The target is filamentous hemagglutinin from Pseudomonadota.

Target sequence: MNPQGLSEAARAWEKHAGRQDGTFEPLKGNVAQKNAAANKFVNEVLGNPNTIKAELSRGGIEYRLLDGKGIRYNADGSFSGVLDPKRNK

Starting binder: DKKYSPEDIENIFEDFMAQFHDMMDLIKKGGASSKEIVNEFRELMNYFDDLVEAIIVYAAQLQ

Structure prediction before any mutation:
């Protein structure tokens, strides 16, 4: 958990919400509410039957919803970050 | 069966650069734990691996 009390998922979400072409909307509310919202997203990704699982070259795993939003875990099982959909230009 | 376009490569590079800037911003801001910094670097390396794969696969498509 970072110095602001945000979970790893909430921090990753907020980081992606700040990106120029990002698709994540800024989280609302206090730290507890932000952490709950980010956790709900992680659970939705992992629990969705249509989620696409892909192995990463360093042994981690990527999970993407059909819309392309997703999460990554490192090979040791630790949370890596969230993913915006792949862009089409 | 993965395929990549030059545009896909560019997009992956942009993601890599955004992650690099986020990591450097975290370092420069101060107060981040070692664990937080290492995690940002691990995520940066995942984007780098994506870029390497995209370039290798694209080059193979030209054969």
């Amino acid at each position: 958990m970072n110095p602001q009390g945000l979970s790893e998922a909430a921090r990753a979400w907020e980081k992606h919400a700040g990106r120029q072409d990002g698709t994540f909307e800024p989280l609302k509310g206090n730290v507890a509410q932000k952490n709950a919202a980010a956790n709900k997203f992680v659970n939705e990704v992992l629990g969705n039957p249509n989620t696409i699982k892909a192995e990463l070259s360093r042994g981690g795993i990527e999970y993407r919803l059909l819309d392309g939003k997703g999460i990554r875990y490192n090979a040791d099982g630790s949370f890596s970050g969230v993913l915006d959909p792949k862009r089409n230009k | 069966d993965k395929k990549y376009s030059p545009e896909d490569i560019e997009n992956i590079f942009e993601d890599f650069m955004a992650q690099f800037h986020d990591m450097m911003d975290l370092i420069k801001k101060g107060g981040a734990s070692s664990k937080e910094i290492v995690n940002e670097f691990r995520e940066l390396m995942n984007y780098f691996d994506d870029l390497v794969e995209a370039i290798i696969v694209y080059a193979a498509q030209l054969q």

All structures here are computed, and every effect on binding is a prediction drawn from them, not a measurement.

The first round makes the edit Glu36Asp in the binder's second helix, where glutamate only grazes the target's Met1, Asn2, Pro3 and Arg11. Predicted binding is unchanged. The shorter aspartate forms a salt bridge with Arg11, but a new charge pair need not bring a net gain, and the starting sequence remains the working design.

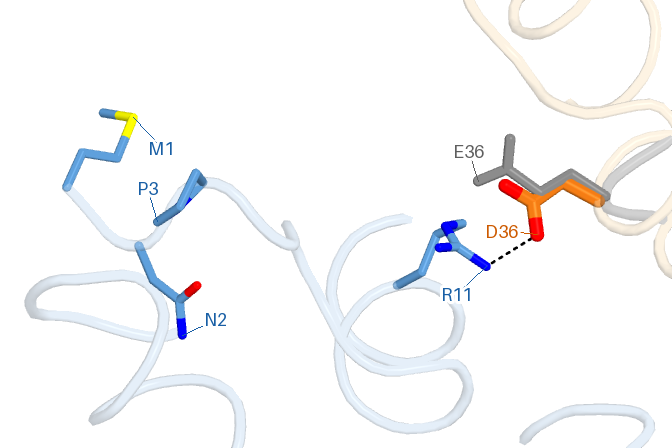
Glu36Asp near the target's Met1, Asn2, Pro3 and Arg11, with the old side chain gray, the new one orange and target residues blue. Throughout, dashed lines are the polar contacts of just the one model drawn; only those that persist from model to model count as bonds in the text.

Next comes Val38Ile, on the same helix, replacing a valine with no lasting target contact. This makes no real difference to predicted binding. Isoleucine does not engage the target either, so its extra carbon probably has nothing to add, and valine stays.

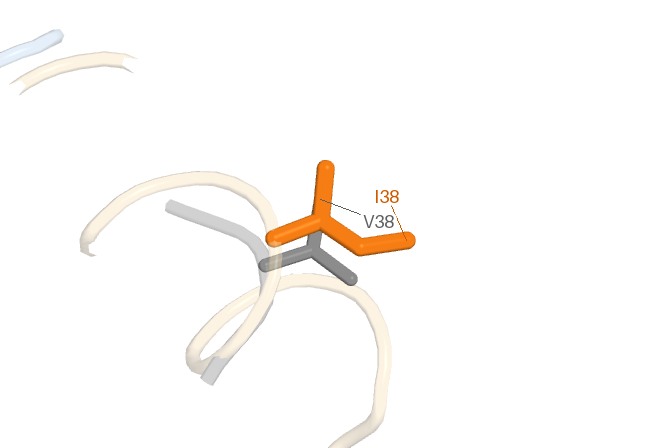
Val38Ile, with no target residue near enough to draw.

Further along the second helix, Asp50Val replaces an aspartate that forms a salt bridge with the target's Arg72. Predicted binding is greatly improved. Valine packs against the target's Leu56, while the binder's Glu43 leaves the target's Lys15 to pair with Arg72 and hydrogen-bond to Ser80. The binder's Met45 stops packing against the target's Arg58. The likely gain is a nonpolar partner for Leu56, with Arg72 still served by another acid. Val50 enters the working design.

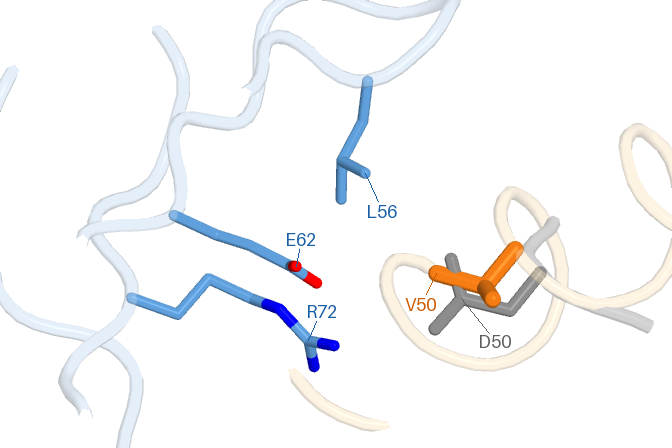
Asp50Val with the target's Leu56, Glu62 and Arg72.

Arg42His and Glu43Thr are tried together. The binder's Arg42 lies against the target's Asn74 and pairs with Asp76, while Glu43 engages Arg72 and Ser80. The result is a large reduction in predicted binding. Histidine keeps the Asn74 contact and threonine hydrogen-bonds to Ser80, but neither retains its predecessor's salt bridge. Those losses probably outweigh a new pairing between the binder's Asp8 and the target's Lys86, though the cost cannot be assigned to either edit. Both are dropped.

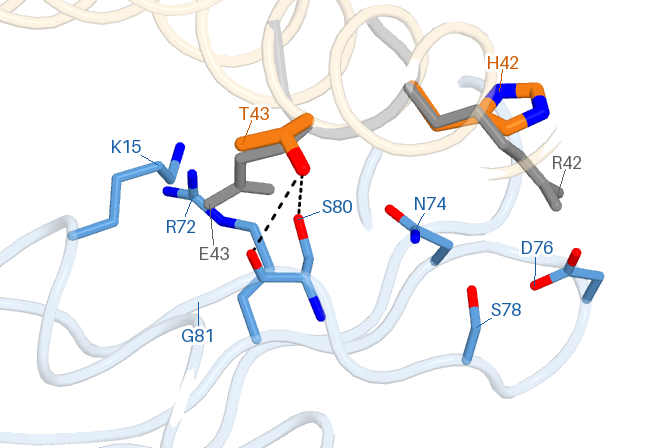
Arg42His and Glu43Thr with target residues including Arg72, Asn74, Asp76 and Ser80.

Glu36Asp returns, now alongside Val50, where the binder's Glu36 has no steady partner. Again predicted binding is unchanged. Aspartate merely brushes the target's Pro3, apparently too lightly to matter, and is not adopted.

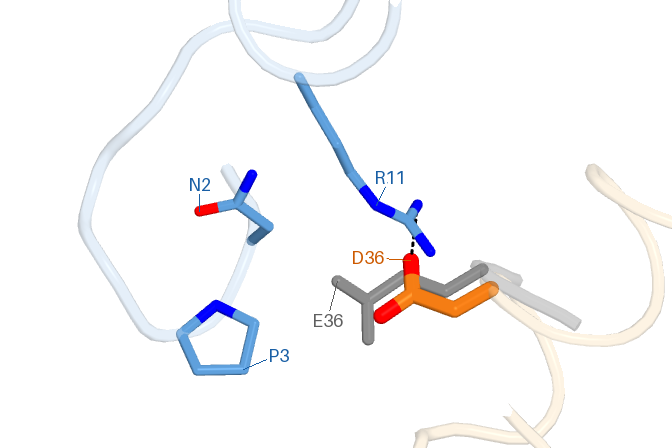
Glu36Asp near the target's Asn2, Pro3 and Arg11.

Glu36Ala then removes the charge from that same unengaged glutamate. Predicted binding holds level. Alanine finds no partner either, suggesting that this side chain contributes little in the working design, which keeps Glu36.

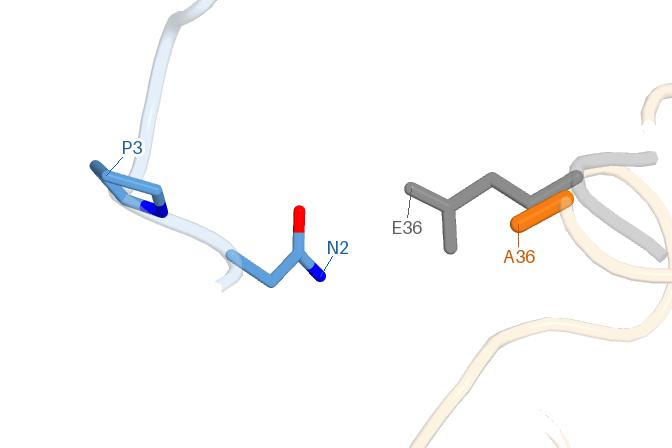
Glu36Ala near the target's Asn2 and Pro3.

Asn46Asp changes a second-helix residue that rests against the target's Leu56 and Arg72 and hydrogen-bonds to Asn74 and Ser80. Predicted binding is reduced. Aspartate keeps the packing and the Ser80 bond but loses the bond to Asn74, plausibly because it lacks the amide's hydrogen-bond donor. The binder's Glu43 also abandons Arg72 for Lys15, and its Arg42 no longer packs against Asn74. A similar shape seems insufficient here, so Asn46 stays.

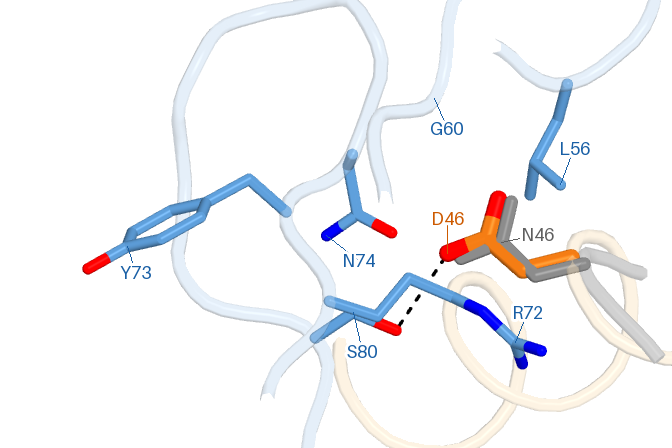
Asn46Asp with target residues including Leu56, Arg72, Asn74 and Ser80.

The following round combines Glu43Leu and Val50Glu, replacing the binder's partner for the target's Arg72 and Ser80 and its partner for Leu56. Predicted binding is sharply reduced. The modeled complex is too uncertain for new contacts to be read. Removing an acid from Arg72 and placing one beside the nonpolar Leu56 could each be costly, but their effects cannot be separated, and neither is kept.

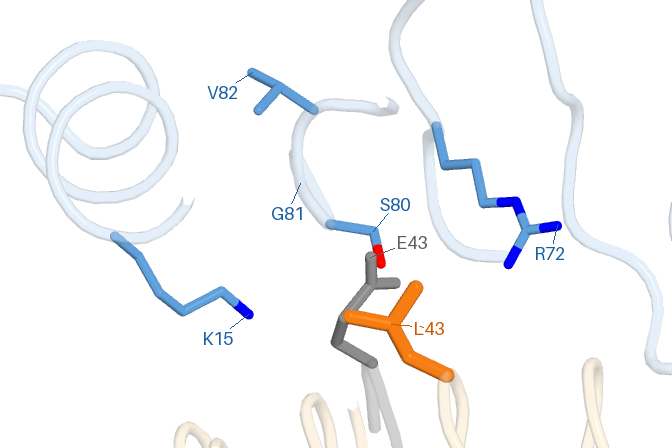
Glu43Leu with the target's Lys15, Arg72, Ser80, Gly81 and Val82.

In the first helix, Asp22Glu lengthens an acid that lies against the target's Lys15 and forms a salt bridge with Arg19. Predicted binding is reduced. Glutamate packs against and pairs with both target residues, so the contacts do not explain the decline. Restraining a more flexible side chain may carry a cost. The working design retains Asp22.

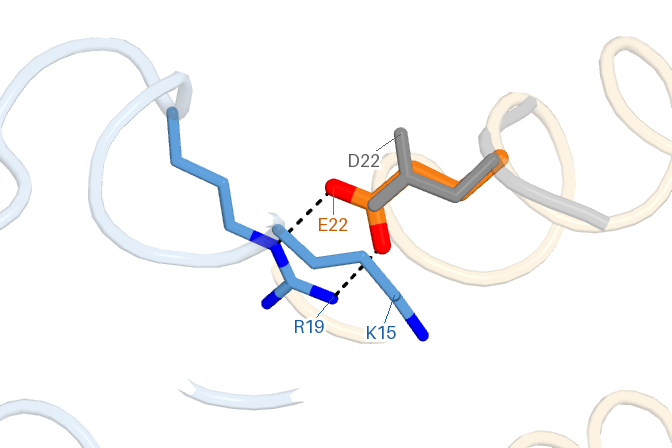
Asp22Glu with the target's Lys15 and Arg19.

Val50Lys puts a long, positive side chain where the binder's valine meets the target's Leu56. A large drop in predicted binding follows. Lysine still touches Leu56 and gains a salt bridge with the target's Glu62, but its charge sits close to Arg64 and Arg72. Repulsion from these arginines probably outweighs the new pairing, and the binder's Met45 also loses a backbone hydrogen bond to the target's Arg58. Valine stays.

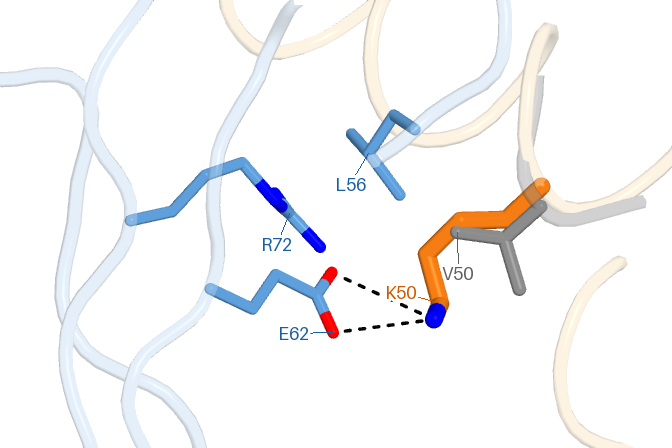
Val50Lys with the target's Leu56, Glu62 and Arg72.

Glu14His and Asp49Glu alter both helices at once. The binder's Glu14 pairs with the target's Arg87, and Asp49 packs against and pairs with Arg58. Together the edits reduce predicted binding. His14 hydrogen-bonds to Arg87, and Glu49 to the target's Ser57 and the Arg58 backbone, but both salt bridges disappear. So do the packing of Val50 against Leu56 and backbone hydrogen bonds from the binder's Asn11 and Met45. The new bonds seem a poor exchange, although either edit could be responsible, and both are discarded.

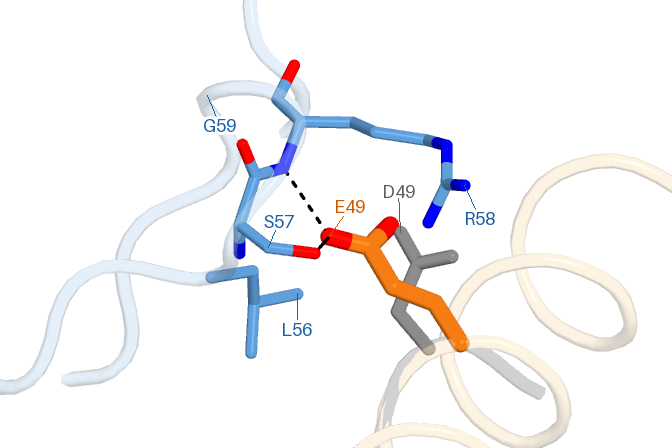
Asp49Glu with the target's Leu56, Ser57, Arg58 and Gly59.

Tyr47Phe removes the hydroxyl from a second-helix ring that only skims the target's His16, Arg19, Arg72, Val82 and Leu83. Here too, predicted binding is reduced. Phenylalanine retains just the faint contacts with the arginines. The hydroxyl may suit these partly polar surroundings, but such light contacts offer no firm explanation. Tyr47 is kept.

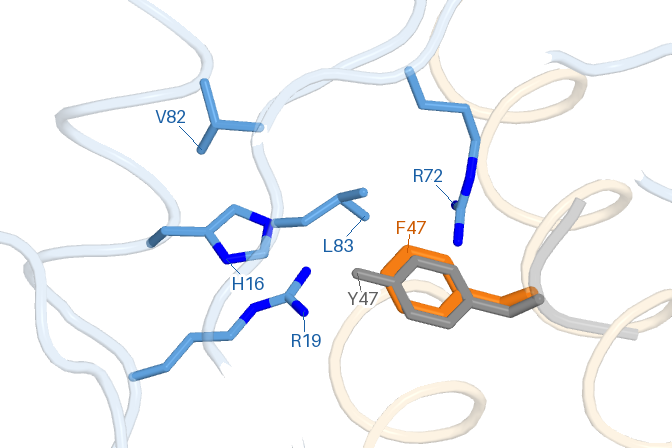
Tyr47Phe with the target's His16, Arg19, Arg72, Val82 and Leu83.

Glu7Leu is paired with Glu40Asp. In the first helix, Glu7 now hardly reaches the target's Lys89, while Glu40 in the second forms salt bridges with Arg11 and Lys15. This round improves predicted binding. Leucine packs against Lys89, whose side chain is largely hydrocarbon, and aspartate preserves the salt bridges. The binder's Glu36 now packs against Arg11 and bonds to it through its backbone, and Asn39 hydrogen-bonds to the target's Glu8, though Met45 loses its backbone bond to Arg58. The shorter acid may let this end of the helix settle closer, but neither edit is tested alone. Both join the working design.

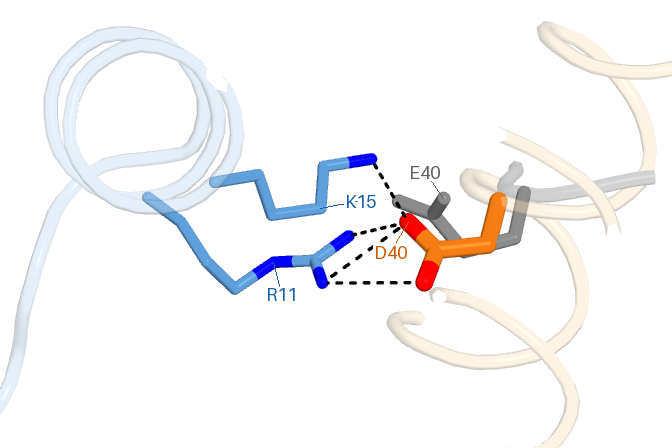
Glu40Asp with the target's Arg11 and Lys15.

Glu36Asp is now tried with Ala60Lys. The binder's Glu36 at this stage touches the target's Asn2 and pairs with Arg11, while Ala60, near the end of the second helix, has no stable contact. Predicted binding stays about the same. Aspartate holds on to Arg11 but sits near the like-charged Glu8 of the target, Lys60 finds no partner, and the binder's Met45 regains its bond to Arg58. Any small effects apparently balance, and neither edit is carried forward.

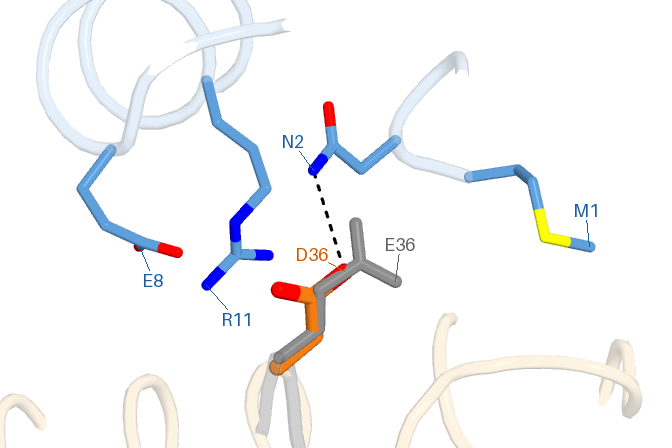
Glu36Asp with the target's Met1, Asn2, Glu8 and Arg11.

Val50Asp restores the starting residue in place of the valine packed against the target's Leu56. Predicted binding is reduced. Aspartate recovers its salt bridge with Arg72 but gives up Leu56, while the binder's Asn46 stops packing against Leu56 and its Glu43 against Arg72. This supports the inference that nonpolar packing is worth more here than a charge pair, and Val50 remains.

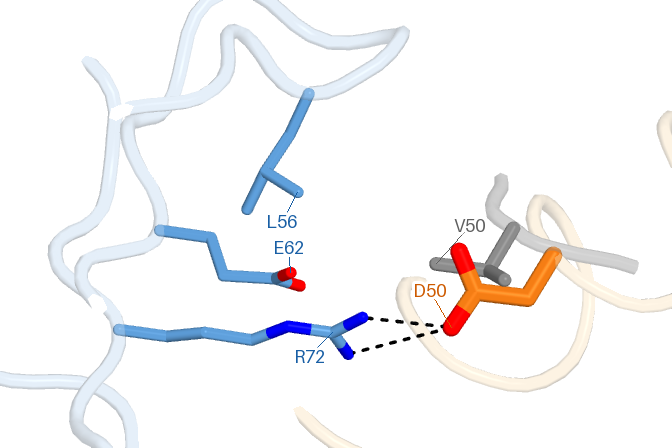
Val50Asp with the target's Leu56, Glu62 and Arg72.

Leu7Phe and Asn39Ser change the binder's leucine against the target's Lys89 and the asparagine that touches and hydrogen-bonds to Glu8. Predicted binding is essentially unchanged. Phenylalanine only grazes Lys89, and serine leaves Glu8 and just brushes the target's Arg11. The lost contacts may therefore be minor, unless the edits offset each other. Neither is adopted.

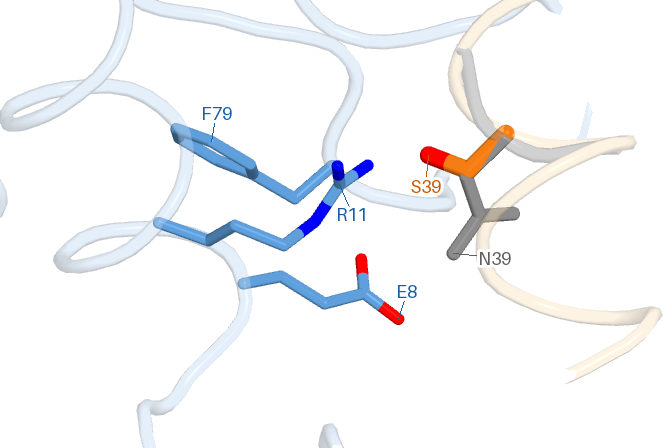
Asn39Ser with the target's Glu8, Arg11 and Phe79.

The best design overall carries Glu7Leu, Glu40Asp and Asp50Val. Its predicted binding is greatly improved over the start, and its interface is modeled with confidence.

Final binder: DKKYSPLDIENIFEDFMAQFHDMMDLIKKGGASSKEIVNDFRELMNYFDVLVEAIIVYAAQLQ

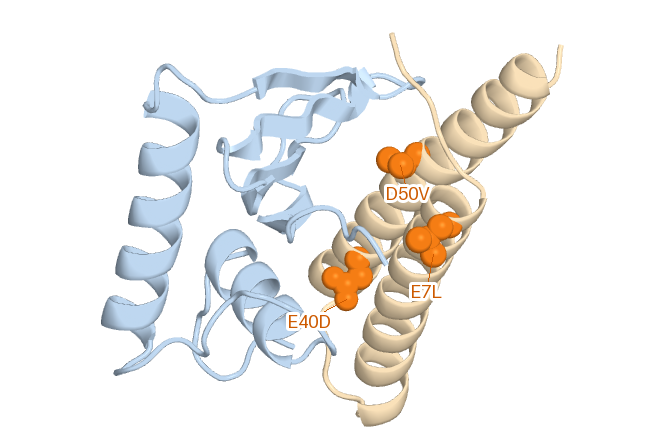
The final complex, with the target pale blue, the binder pale orange and the side chains that differ from the start shown as orange spheres.

The predictions favor a binder that meets this positively charged surface with well-placed acids and gives the target's Leu56 a nonpolar partner. The clearest preference is at binder position 50, where valine does better than aspartate or lysine. Nearby, the favored designs keep the amide of Asn46 for the target's Asn74 and Ser80, Glu43 for Arg72, Arg42 for Asp76, and the hydroxyl-bearing Tyr47.

Elsewhere, the binder's Glu14 and Asp15 pair with the target's Arg87, Asp22 with Arg19, Asp40 with Arg11 and Lys15, and Asp49 with Arg58, while Leu7 rests against Lys89. Of these, only position 22 is varied alone, and it prefers the shorter acid. Binder positions 36, 38 and 60 tolerate the substitutions tried.

The predictions argue against charge at positions 46 and 50, and against giving up established salt bridges for neutral hydrogen bonds. They also caution against valuing an edit for its new salt bridge alone, since such bridges appear in designs whose predicted binding is unchanged or reduced.